Client: The target is a UrcA family protein from Porticoccaceae bacterium, and the binder is a nanobody, with each chain numbered straight through from its first residue.
Target sequence: MSSLILLMVLPAMSFASSWAPVEEGVAVSGKVHAIKKSKKYRSVEKCRAYAETKSVVVAFTLDANKGTCSTYTSVRSRPAKEGAISQVKG
Starting binder, the first template: QVQLQESGGGLVQAGGSLRLSCAVSGIDVSTALSYWYRQAPGKQRELVAIINTEDLQFYADSAKGRFTISRDNTKNTVYLQMDNLKPEDTAVYYCNARRGGNSYWGQGTQVTVSS

Co-folded model of the target and the binder:
Amino acid sequence: MSSLILLMVLPAMSFASSWAPVEEGVAVSGKVHAIKKSKKYRSVEKCRAYAETKSVVVAFTLDANKGTCSTYTSVRSRPAKEGAISQVKG
Amino acid sequence: QVQLQESGGGLVQAGGSLRLSCAVSGIDVSTALSYWYRQAPGKQRELVAIINTEDLQFYADSAKGRFTISRDNTKNTVYLQMDNLKPEDTAVYYCNARRGGNSYWGQGTQVTVSS
């Protein structure tokens, strides 16, 4: 009985993802860390990889209209934005 | 009236390639954000790629570095080139165009990748 309860708690806490699921059509409003405009940041994978190199970064927005990968040190809100793809660390 | 029609799907062996087309009428695709989505059985629809009005391309994780979005403004058509296909790419693929706060969808084209 007790070992089943322990297994259910430990795996969930030990192996949680560092990123919440990708949100399409939603941006980040918060304290900006960097804005990257070059082609090498124009995928979710590349923008996220850049964000992961910076421990202070907690979120990013890939904006297809502006062509930017923006990173943030804080999240104030998650506004709807056409052409945005974003993630927050979770 | 705005219409989007996908084509180019079908059955393909793993490792193969397909080129999907999205023929658009009623709007000029050069003035719209154009998207490819896919939906596998039992899964939520997921974004694959975006091409903007300035021909900049953006890729979601599902593209896996193997897919390329493009546009031919003279044919008013958006494409998805799909290379090195895998069974996990099996899905209905949809194009979507967004302009002026409006969203227009095609009916989808089936892609089936056999192992």
């Amino acid at each position: 009985m007790s070992s089943l309860i322990l297994l259910m708690v430990l795996p969930a806490m030990s192996f949680a993802s560092s990123w919440a699921p990708v949100e399409e059509g939603v941006a980040v409003s918060g304290k900006v860390h960097a804005i990257k405009k070059s082609k090498k940041y124009r995928s979710v994978e590349k923008c996220r990889a850049y964000a992961e190199t910076k421990s202070v970064v907690v979120a990013f927005t890939l904006d297809a209209n502006k062509g930017t990968c923006s990173t943030y040190t804080s999240v104030r809100s998650r506004p709807a934005k056409e052409g945005a793809i974003s993630q927050v660390k979770g | 009236q705005v219409q989007l029609q996908e084509s180019g799907g079908g059955l393909v062996q793993a490792g193969g390639s397909l080129r999907l087309s999205c023929a658009v009428s009623g709007i000029d695709v050069s003035t719209a954000l154009s998207y490819w989505y896919r939906q596998a059985p039992g899964k939520q629809r997921e974004l694959v790629a975006i091409i903007n009005t300035e021909d900049l391309q953006f890729y979601a994780d599902s593209a896996k570095g193997r897919f390329t979005i493009s546009r031919d403004n003279t044919k008013n058509t958006v494409y998805l080139q799909m290379d090195n296909l895998k069974p996990e790419d099996t899905a209905v693929y949809y194009c979507n165009a967004r302009r002026g706060g409006n969203s227009y969808w095609g009916q989808g084209t089936q892609v089936t990748v056999s192992s």
Everything said here about structure and effect is a model's computed expectation, likely but not tested in any experiment. The first step makes three replacements together in the binder's CDR2: L56D, F58M and Y59K. What happens?

Consultant: Computed binding goes down sharply, and the template stays as it is. In the template, L56 packs against the target's R42, F58 covers R42, L62, A64 and G67, and the backbone of Y59 hydrogen-bonds with the backbone of R42 and V44. With the replacements, the model no longer settles on a reliable placement, so no new contacts can be described. One plausible reason is that a charged D56 and a flexible M58 give up much of the greasy, aromatic surface, but the three changes can't be separated.

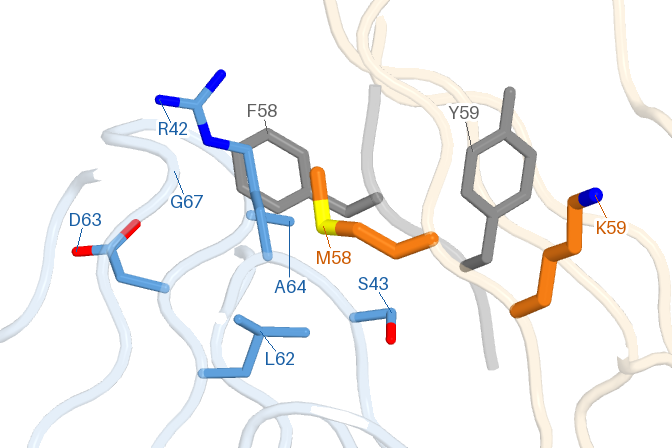
Close-up of F58M and Y59K in the binder, old side chains gray and new ones orange, with target residues R42, S43, L62, D63, A64 and G67 in blue. These views use one predicted model apiece and draw its polar contacts as dashes; the discussion ignores those that don't recur across predictions.

Client: The next step also stays in CDR2, with I50V, F58Y and Y59L on the same template. How does that trio fare?

Consultant: It brings another large drop in computed binding, so the template is kept. I50 rests on the target's A64, next to the broad patch under F58. These replacements are milder in character, yet the predicted complex again loses its dependable arrangement. Y58 adds a polar hydroxyl where F58 meets L62 and A64, which may suit that nonpolar patch less well. Nothing here shows which of the three matters most.

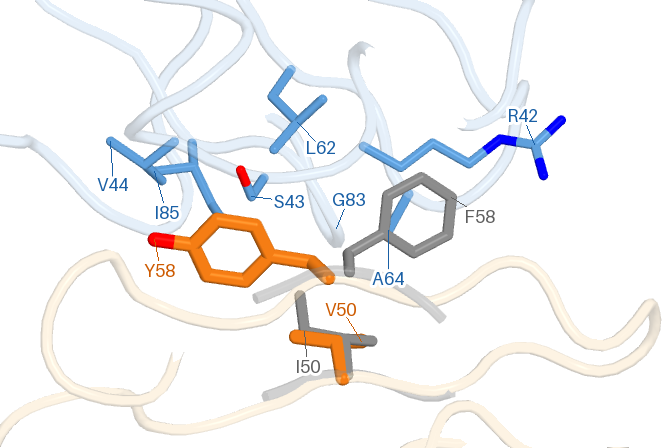
Close-up of F58Y and I50V, laid onto the earlier design's pose, with target residues R42, S43, V44, L62, A64, G83 and I85.

Client: Now a step that reaches into CDR1 as well: L33Y, with I50K and Q57W in CDR2. What is the effect?

Consultant: Computed binding falls a long way, and the template doesn't change. L33 packs on the target's N65 and I50 on A64, while Q57 only grazes R42. After the replacements there is no trustworthy interface to read. K50 puts a positive charge where a nonpolar side chain had met small A64, a likely handicap, though the bulkier Y33 and W57 arrive at the same time and may share the blame.

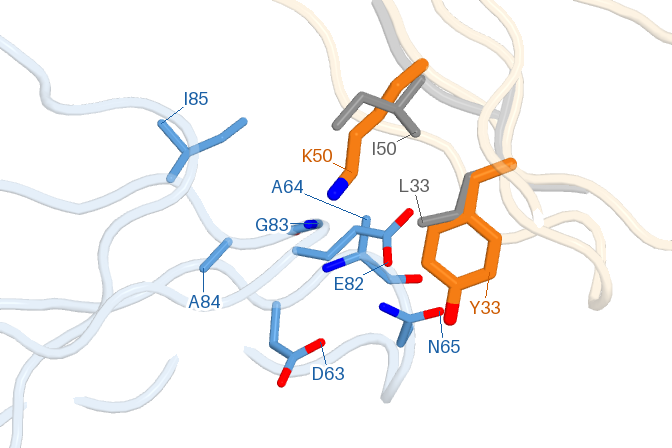
Close-up of L33Y and I50K, laid onto the earlier design's pose, with target residues D63, A64, N65, E82, G83, A84 and I85.

Client: Take Y59F alone, then. It removes a single hydroxyl from the CDR2 side chain. Which way does it go?

Consultant: Down, and by a large margin; the template still has Y59. The hydrogen bonds from Y59 to the target's R42 and V44 run backbone to backbone, so F59 could in principle keep them, but the model finds no firm pose in which to check. Since the hydroxyl is the only thing removed, it seems to matter here, although the listed contacts don't show what it does.

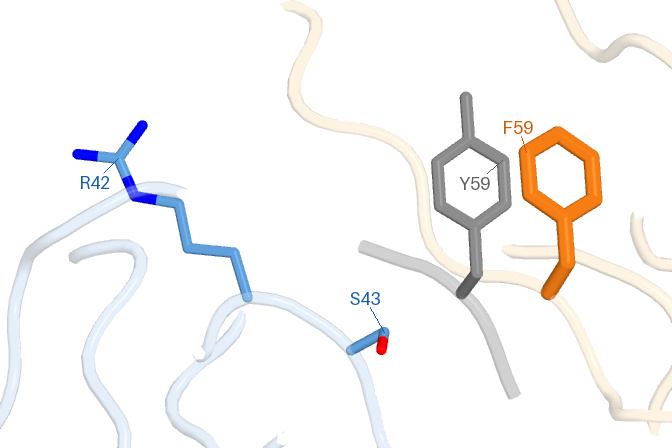
Close-up of Y59F in the binder, with target residues R42 and S43.

Client: Moving to CDR1, the step is Y35N. Y35 lies near the target's E24, E82 and G83 but touches them only lightly. Does replacing it change much?

Consultant: It changes a great deal: computed binding drops steeply, and Y35 is retained. The light contacts with E24, E82 and G83 would suggest a minor role, yet with N35 the predicted docking becomes unreliable. N35 is smaller and has no aromatic ring, so the space filled by Y35 may be worth more than its few direct contacts imply.

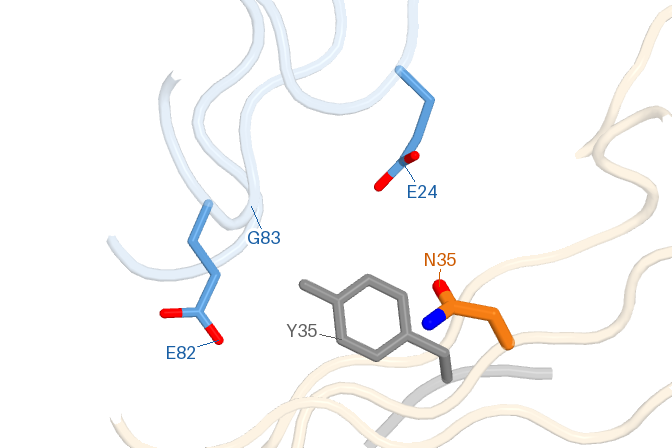
Close-up of Y35N in the binder, with target residues E24, E82 and G83.

Client: Back in CDR2, the next step is Q57A, which trims a polar side chain down to a methyl group. What does the model expect?

Consultant: Computed binding goes up, and A57 enters the template. Q57 had only a slight touch on the target's R42, and A57 has much the same. The contacts therefore don't account for the gain. What they do show is that the longer, polar side chain was securing little at this position.

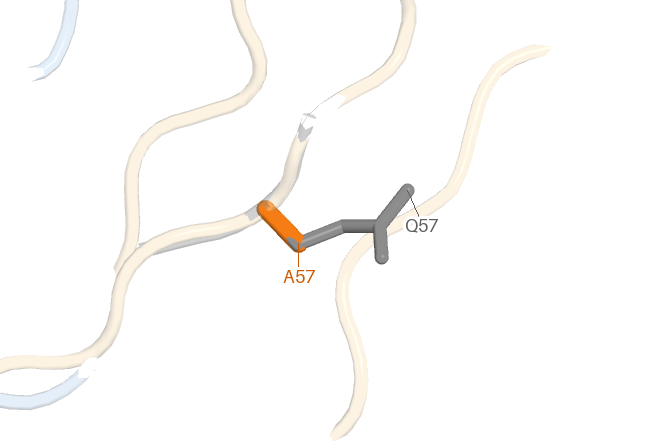
Close-up of Q57A in the binder, with no target residue close enough to be drawn.

Client: On the template with A57, three aromatic positions change at once: Y35H in CDR1, and F58Y and Y59F in CDR2. Where does computed binding go?

Consultant: Far down, so all three original residues remain. In the template Y35 brushes E24, E82 and G83 of the target, F58 spans R42, L62, A64 and G67, and Y59 packs on S43 besides making its backbone hydrogen bonds. The changed binder has no well-defined predicted contacts. Y59F is already costly on its own, which may be enough to explain this result; the shares of H35 and Y58 stay unknown.

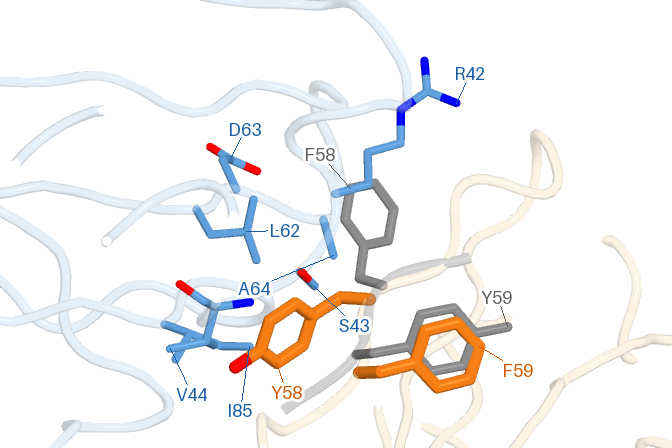
Close-up of F58Y and Y59F, laid onto the earlier design's pose, with target residues R42, S43, V44, L62, D63, A64 and I85.

Client: What about Y35L, which keeps a sizeable side chain at that CDR1 position but makes it purely nonpolar?

Consultant: Computed binding sinks heavily again, and the template holds on to Y35. The target neighbours are two acidic residues, E24 and E82, along with G83. L35 has neither the ring nor the hydroxyl of Y35, and the model can't place the complex with any assurance. Greasy bulk alone evidently doesn't substitute for the tyrosine in these predictions.

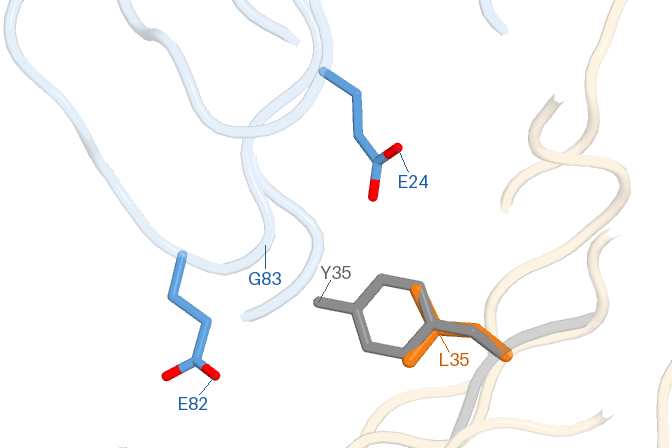
Close-up of Y35L, laid onto the earlier design's pose, with target residues E24, E82 and G83.

Client: I50V was tried earlier only in company. As a single replacement in CDR2, what does it do?

Consultant: Even alone, it lowers computed binding by a lot, and I50 stays in the template. This time the interface can be read. V50 still packs on the target's A64, but two contacts elsewhere disappear: the binder's L47 no longer packs on E24, and R98 no longer packs on E82. V50 is slightly smaller than I50, so the lost bulk may loosen the fit around it.

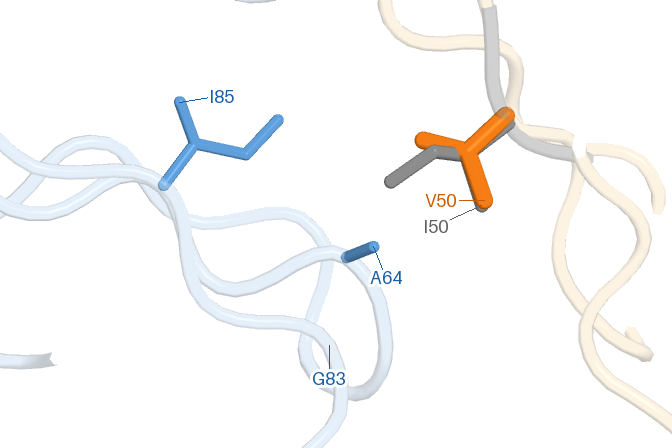
Close-up of I50V in the binder, with target residues A64, G83 and I85.

Client: L56I is gentler still, since both side chains are nonpolar and the same size. Does the model tell them apart?

Consultant: It does: computed binding goes down, though less severely than in the previous step, and L56 is kept. I56 still packs on the target's R42, and the neighbouring F58 even gains a contact with D63. On contacts alone this looks like an even trade, so they don't explain the loss. The side chains differ only in where they branch, and the model may be responding to that shape.

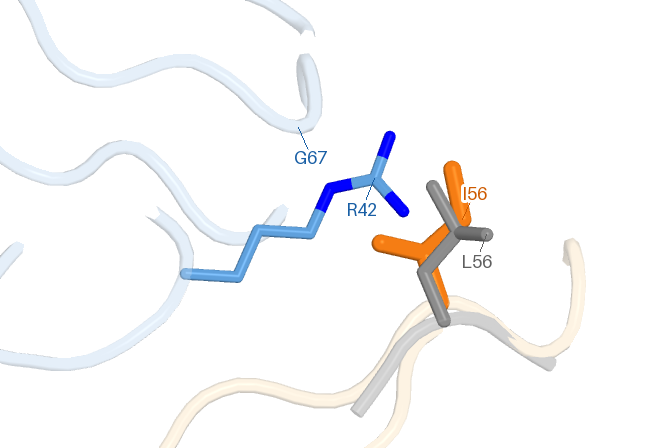
Close-up of L56I in the binder, with target residues R42 and G67.

Client: At Y59, the step now is Y59D, giving CDR2 a small acidic side chain near the target's R42. What is the result?

Consultant: A large fall in computed binding, and Y59 remains. D59 keeps its backbone hydrogen bond with the target's V44 but loses the one with R42, along with the packing on S43. I50 picks up a contact with I85, which doesn't make up for it. D59 lacks the aromatic bulk of Y59, so the loss of packing is a reasonable suspect.

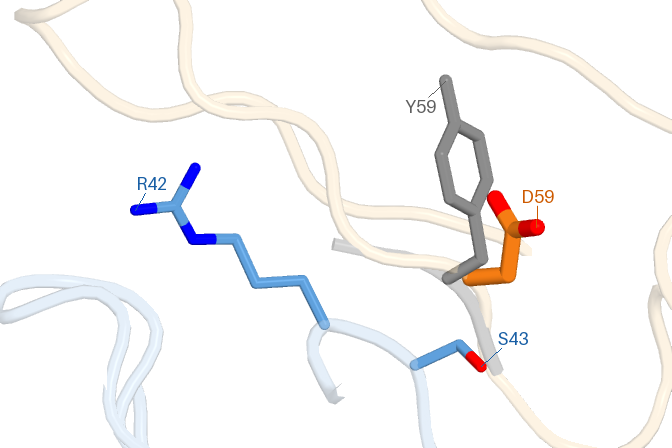
Close-up of Y59D in the binder, with target residues R42 and S43.

Client: The target has E24 and E82 close to Y35, so a positive charge might be attracted there. What comes of Y35K?

Consultant: Computed binding drops drastically, leaving Y35 in place. Opposite charges could favour K35 beside E24 and E82, but the model gives no dependable pose in which that attraction appears. K35 is long and flexible and has no ring, and any benefit from its charge seems not to cover what the tyrosine supplied.

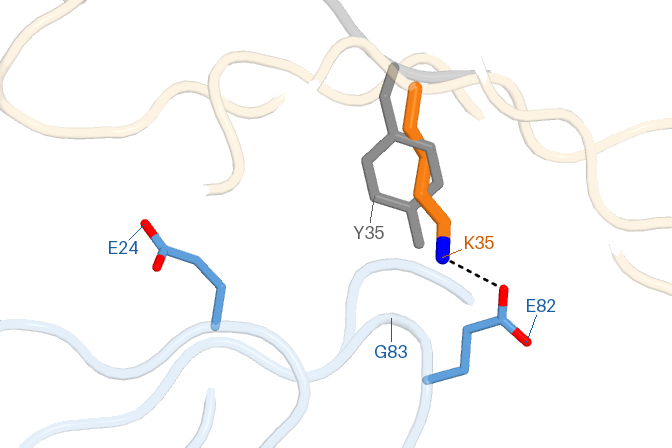
Close-up of Y35K in the binder, with target residues E24, E82 and G83.

Client: V29S is also in CDR1, but V29 has no lasting contact with the target. Can such a replacement matter?

Consultant: Computed binding goes up, and S29 joins the template. Like V29, S29 makes no steady contact with the target, so the interface offers no explanation. The replacement swaps a nonpolar side chain for a small polar one, and any influence on binding would have to be indirect.

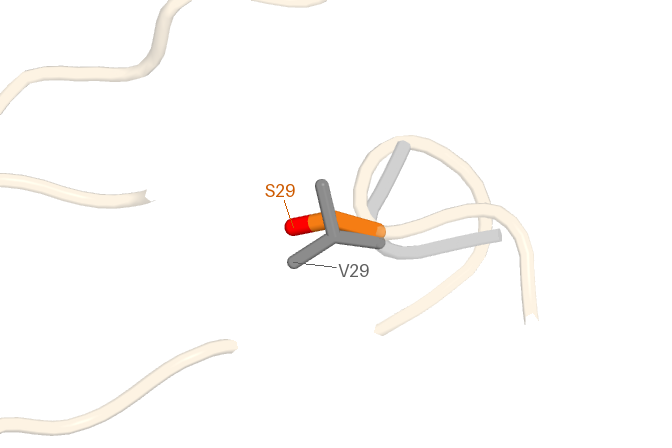
Close-up of V29S in the binder, with no target residue close enough to be drawn.

Client: The next step touches three loops or their edges: L33G in CDR1, F58Y in CDR2 and R98S in CDR3. How does the template take it?

Consultant: Badly: computed binding plunges, and none of the three is adopted. L33 had packed on the target's N65, F58 on R42, L62, A64 and G67, and R98 on E82. The model then offers no interface worth reading. G33 has no side chain to pack, and S98 gives up a positive charge facing an acidic residue, so contact is probably lost at both ends, but the step doesn't isolate either.

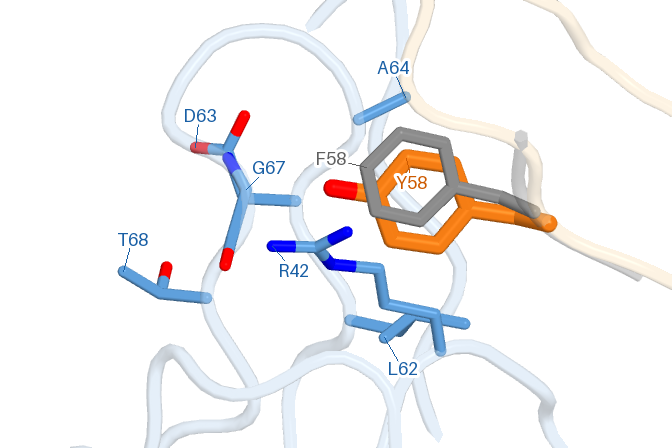
Close-up of F58Y, laid onto the earlier design's pose, with target residues R42, L62, D63, A64, G67 and T68.

Client: Now D28T in CDR1 comes together with E54R and L56M in CDR2. Neither D28 nor E54 has a steady contact with the target. What does the trio do?

Consultant: It raises computed binding, and all three replacements pass into the template. The clearest change is at R54, whose side chain now hydrogen-bonds to the backbone of the target's N65 and K66, where E54 had held nothing. M56 keeps the packing on R42, and T28 still has no steady contact. The new hydrogen bonds are a plausible source of the gain, but the three replacements are never tested apart.

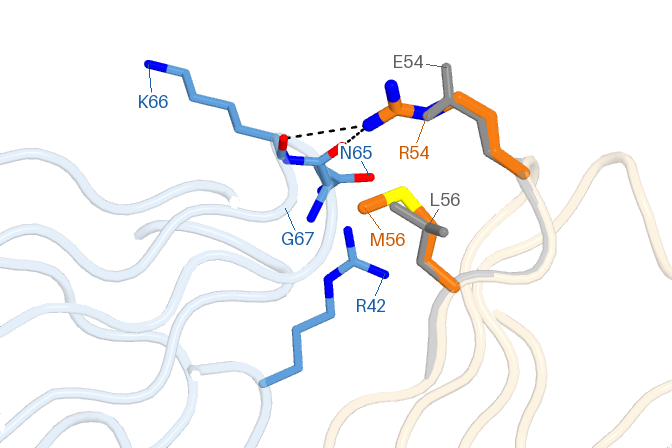
Close-up of L56M and E54R in the binder, with target residues R42, N65, K66 and G67.

Client: With R54 and M56 in the template, consider I50E, an acidic side chain at the CDR2 position facing A64. What follows?

Consultant: Computed binding collapses, and I50 stays. I50 packs on the target's small, nonpolar A64, which offers a charged side chain nothing to pair with. No confident arrangement survives the change. A buried or crowded negative charge is a likely problem here.

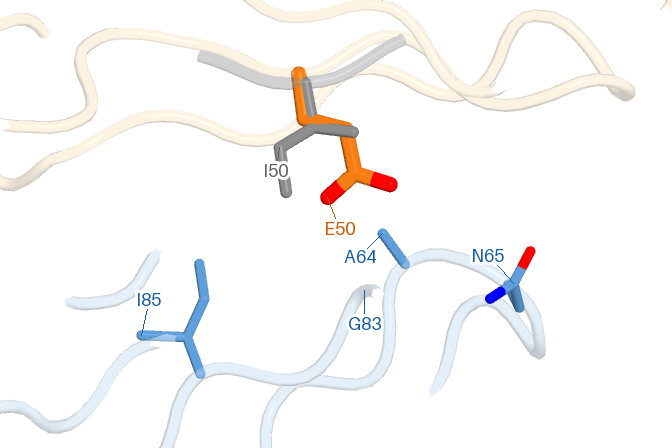
Close-up of I50E, laid onto the earlier design's pose, with target residues A64, N65, G83 and I85.

Client: And I50Y, which brings a large aromatic side chain instead of a charge?

Consultant: That too takes computed binding far down, with the template unchanged. Y50 is much bulkier than I50 and carries a polar hydroxyl, and the model can't fit it into a settled complex against A64. Size is the likely obstacle, just as V50 suggests that slightly too little bulk is also costly.

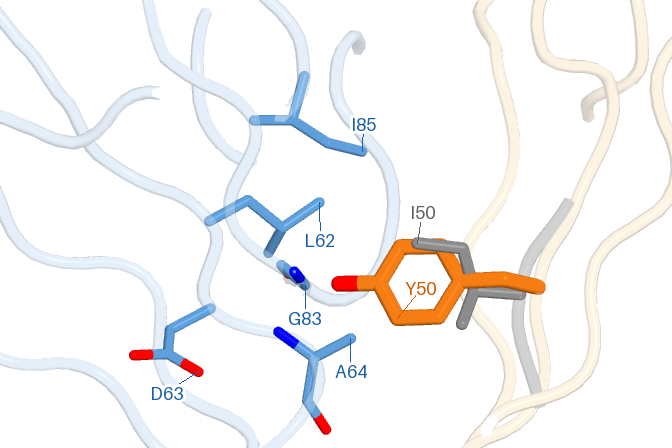
Close-up of I50Y, laid onto the earlier design's pose, with target residues L62, D63, A64, G83 and I85.

Client: Y59S removes the ring from Y59 but leaves a small side chain with a hydroxyl. What does the model make of it?

Consultant: Computed binding goes down, plainly but not as far as with F59 or D59, and Y59 is kept. S59 preserves both backbone hydrogen bonds, to the target's R42 and V44. The packing on S43 goes, and so does the contact between the binder's L33 and the target's N65. The missing aromatic bulk probably accounts for some of the loss.

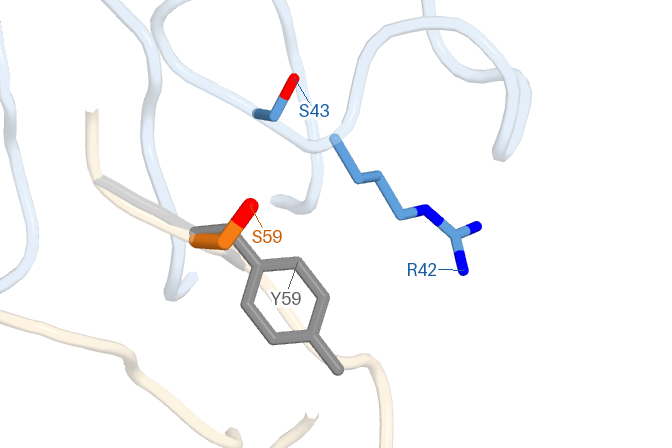
Close-up of Y59S in the binder, with target residues R42 and S43.

Client: Finally for CDR3, R98Y replaces the positive side chain that packs on the target's E82. Which way does computed binding move?

Consultant: Steeply down, and R98 stays in the template. Y98 could still offer a surface to pack with, but it has no positive charge to set against the acidic E82. That missing charge is a sensible explanation, though the pose is too uncertain to show what Y98 would touch.

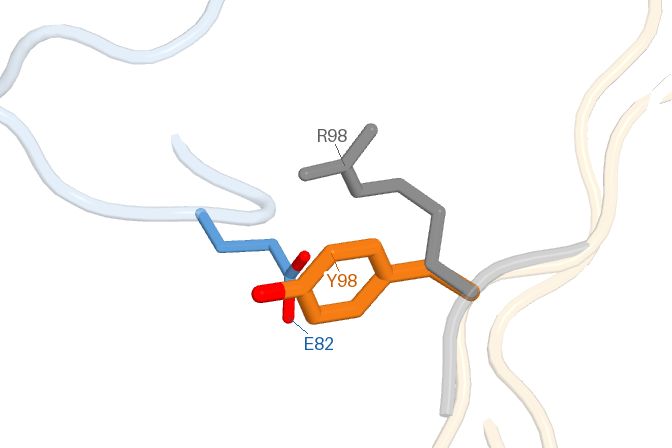
Close-up of R98Y, laid onto the earlier design's pose, with target residue E82.

Client: Which design is the overall best, and how does it compare with the start?

Consultant: It is the template formed by D28T, E54R and L56M on top of Q57A and V29S. Its computed binding is far above that of the starting binder, and its predicted interface is confident.
Final binder: QVQLQESGGGLVQAGGSLRLSCAVSGITSSTALSYWYRQAPGKQRELVAIINTRDMAFYADSAKGRFTISRDNTKNTVYLQMDNLKPEDTAVYYCNARRGGNSYWGQGTQVTVSS

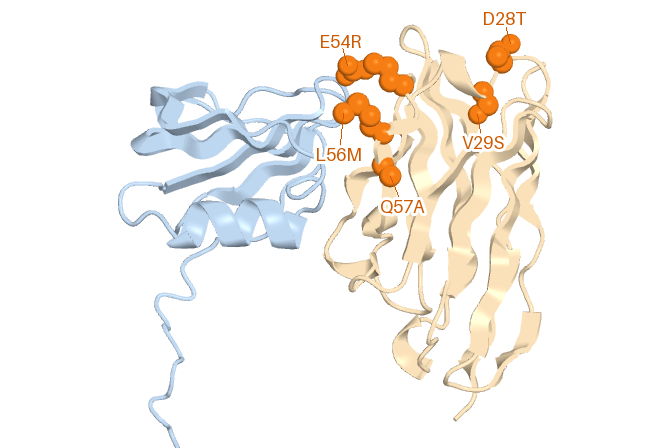
The whole final complex, target pale blue and binder pale orange, with the side chains that differ from the start shown as orange spheres.

Client: What, then, does this target want from a binder?

Consultant: The predictions favor a nonpolar CDR2 surface with polar contacts around it. Position 50 wants isoleucine against the target's A64: valine, glutamate and tyrosine each cost a lot alone, and lysine fails in company. Position 59 wants tyrosine, since its backbone bonds to R42 and V44 aren't enough by themselves: serine keeps them and still loses ground. F58 covers the widest patch, R42, L62, A64 and G67, and is best left alone, although methionine and tyrosine were tried there only alongside other changes.

Position 56 suits an unbranched or leucine-like nonpolar side chain over R42. Isoleucine is worse, methionine appears in a favorable trio, and aspartate appears in a poor one. At 54, arginine is attractive for its hydrogen bonds to the backbone of N65 and K66, with its own share of the gain unproven. Position 57 does better with small alanine than with glutamine.

Outside CDR2, keep Y35 despite its light contacts, because asparagine, leucine and lysine all fail there singly. Keep R98 as a positive partner for E82. L33, packing on N65, is also worth keeping, though its replacements were never isolated. Y37, L47, N52 and D61 also touch the target, D61 through a salt bridge with R48, but they were never varied, so their importance is inferred from contacts alone. What to avoid is charge or excess bulk at 50, loss of the tyrosines at 35 and 59, and loss of the positive charge at 98. The gain from V29S is a reminder that a position without steady contact can still shift the prediction, for reasons the contacts don't reveal.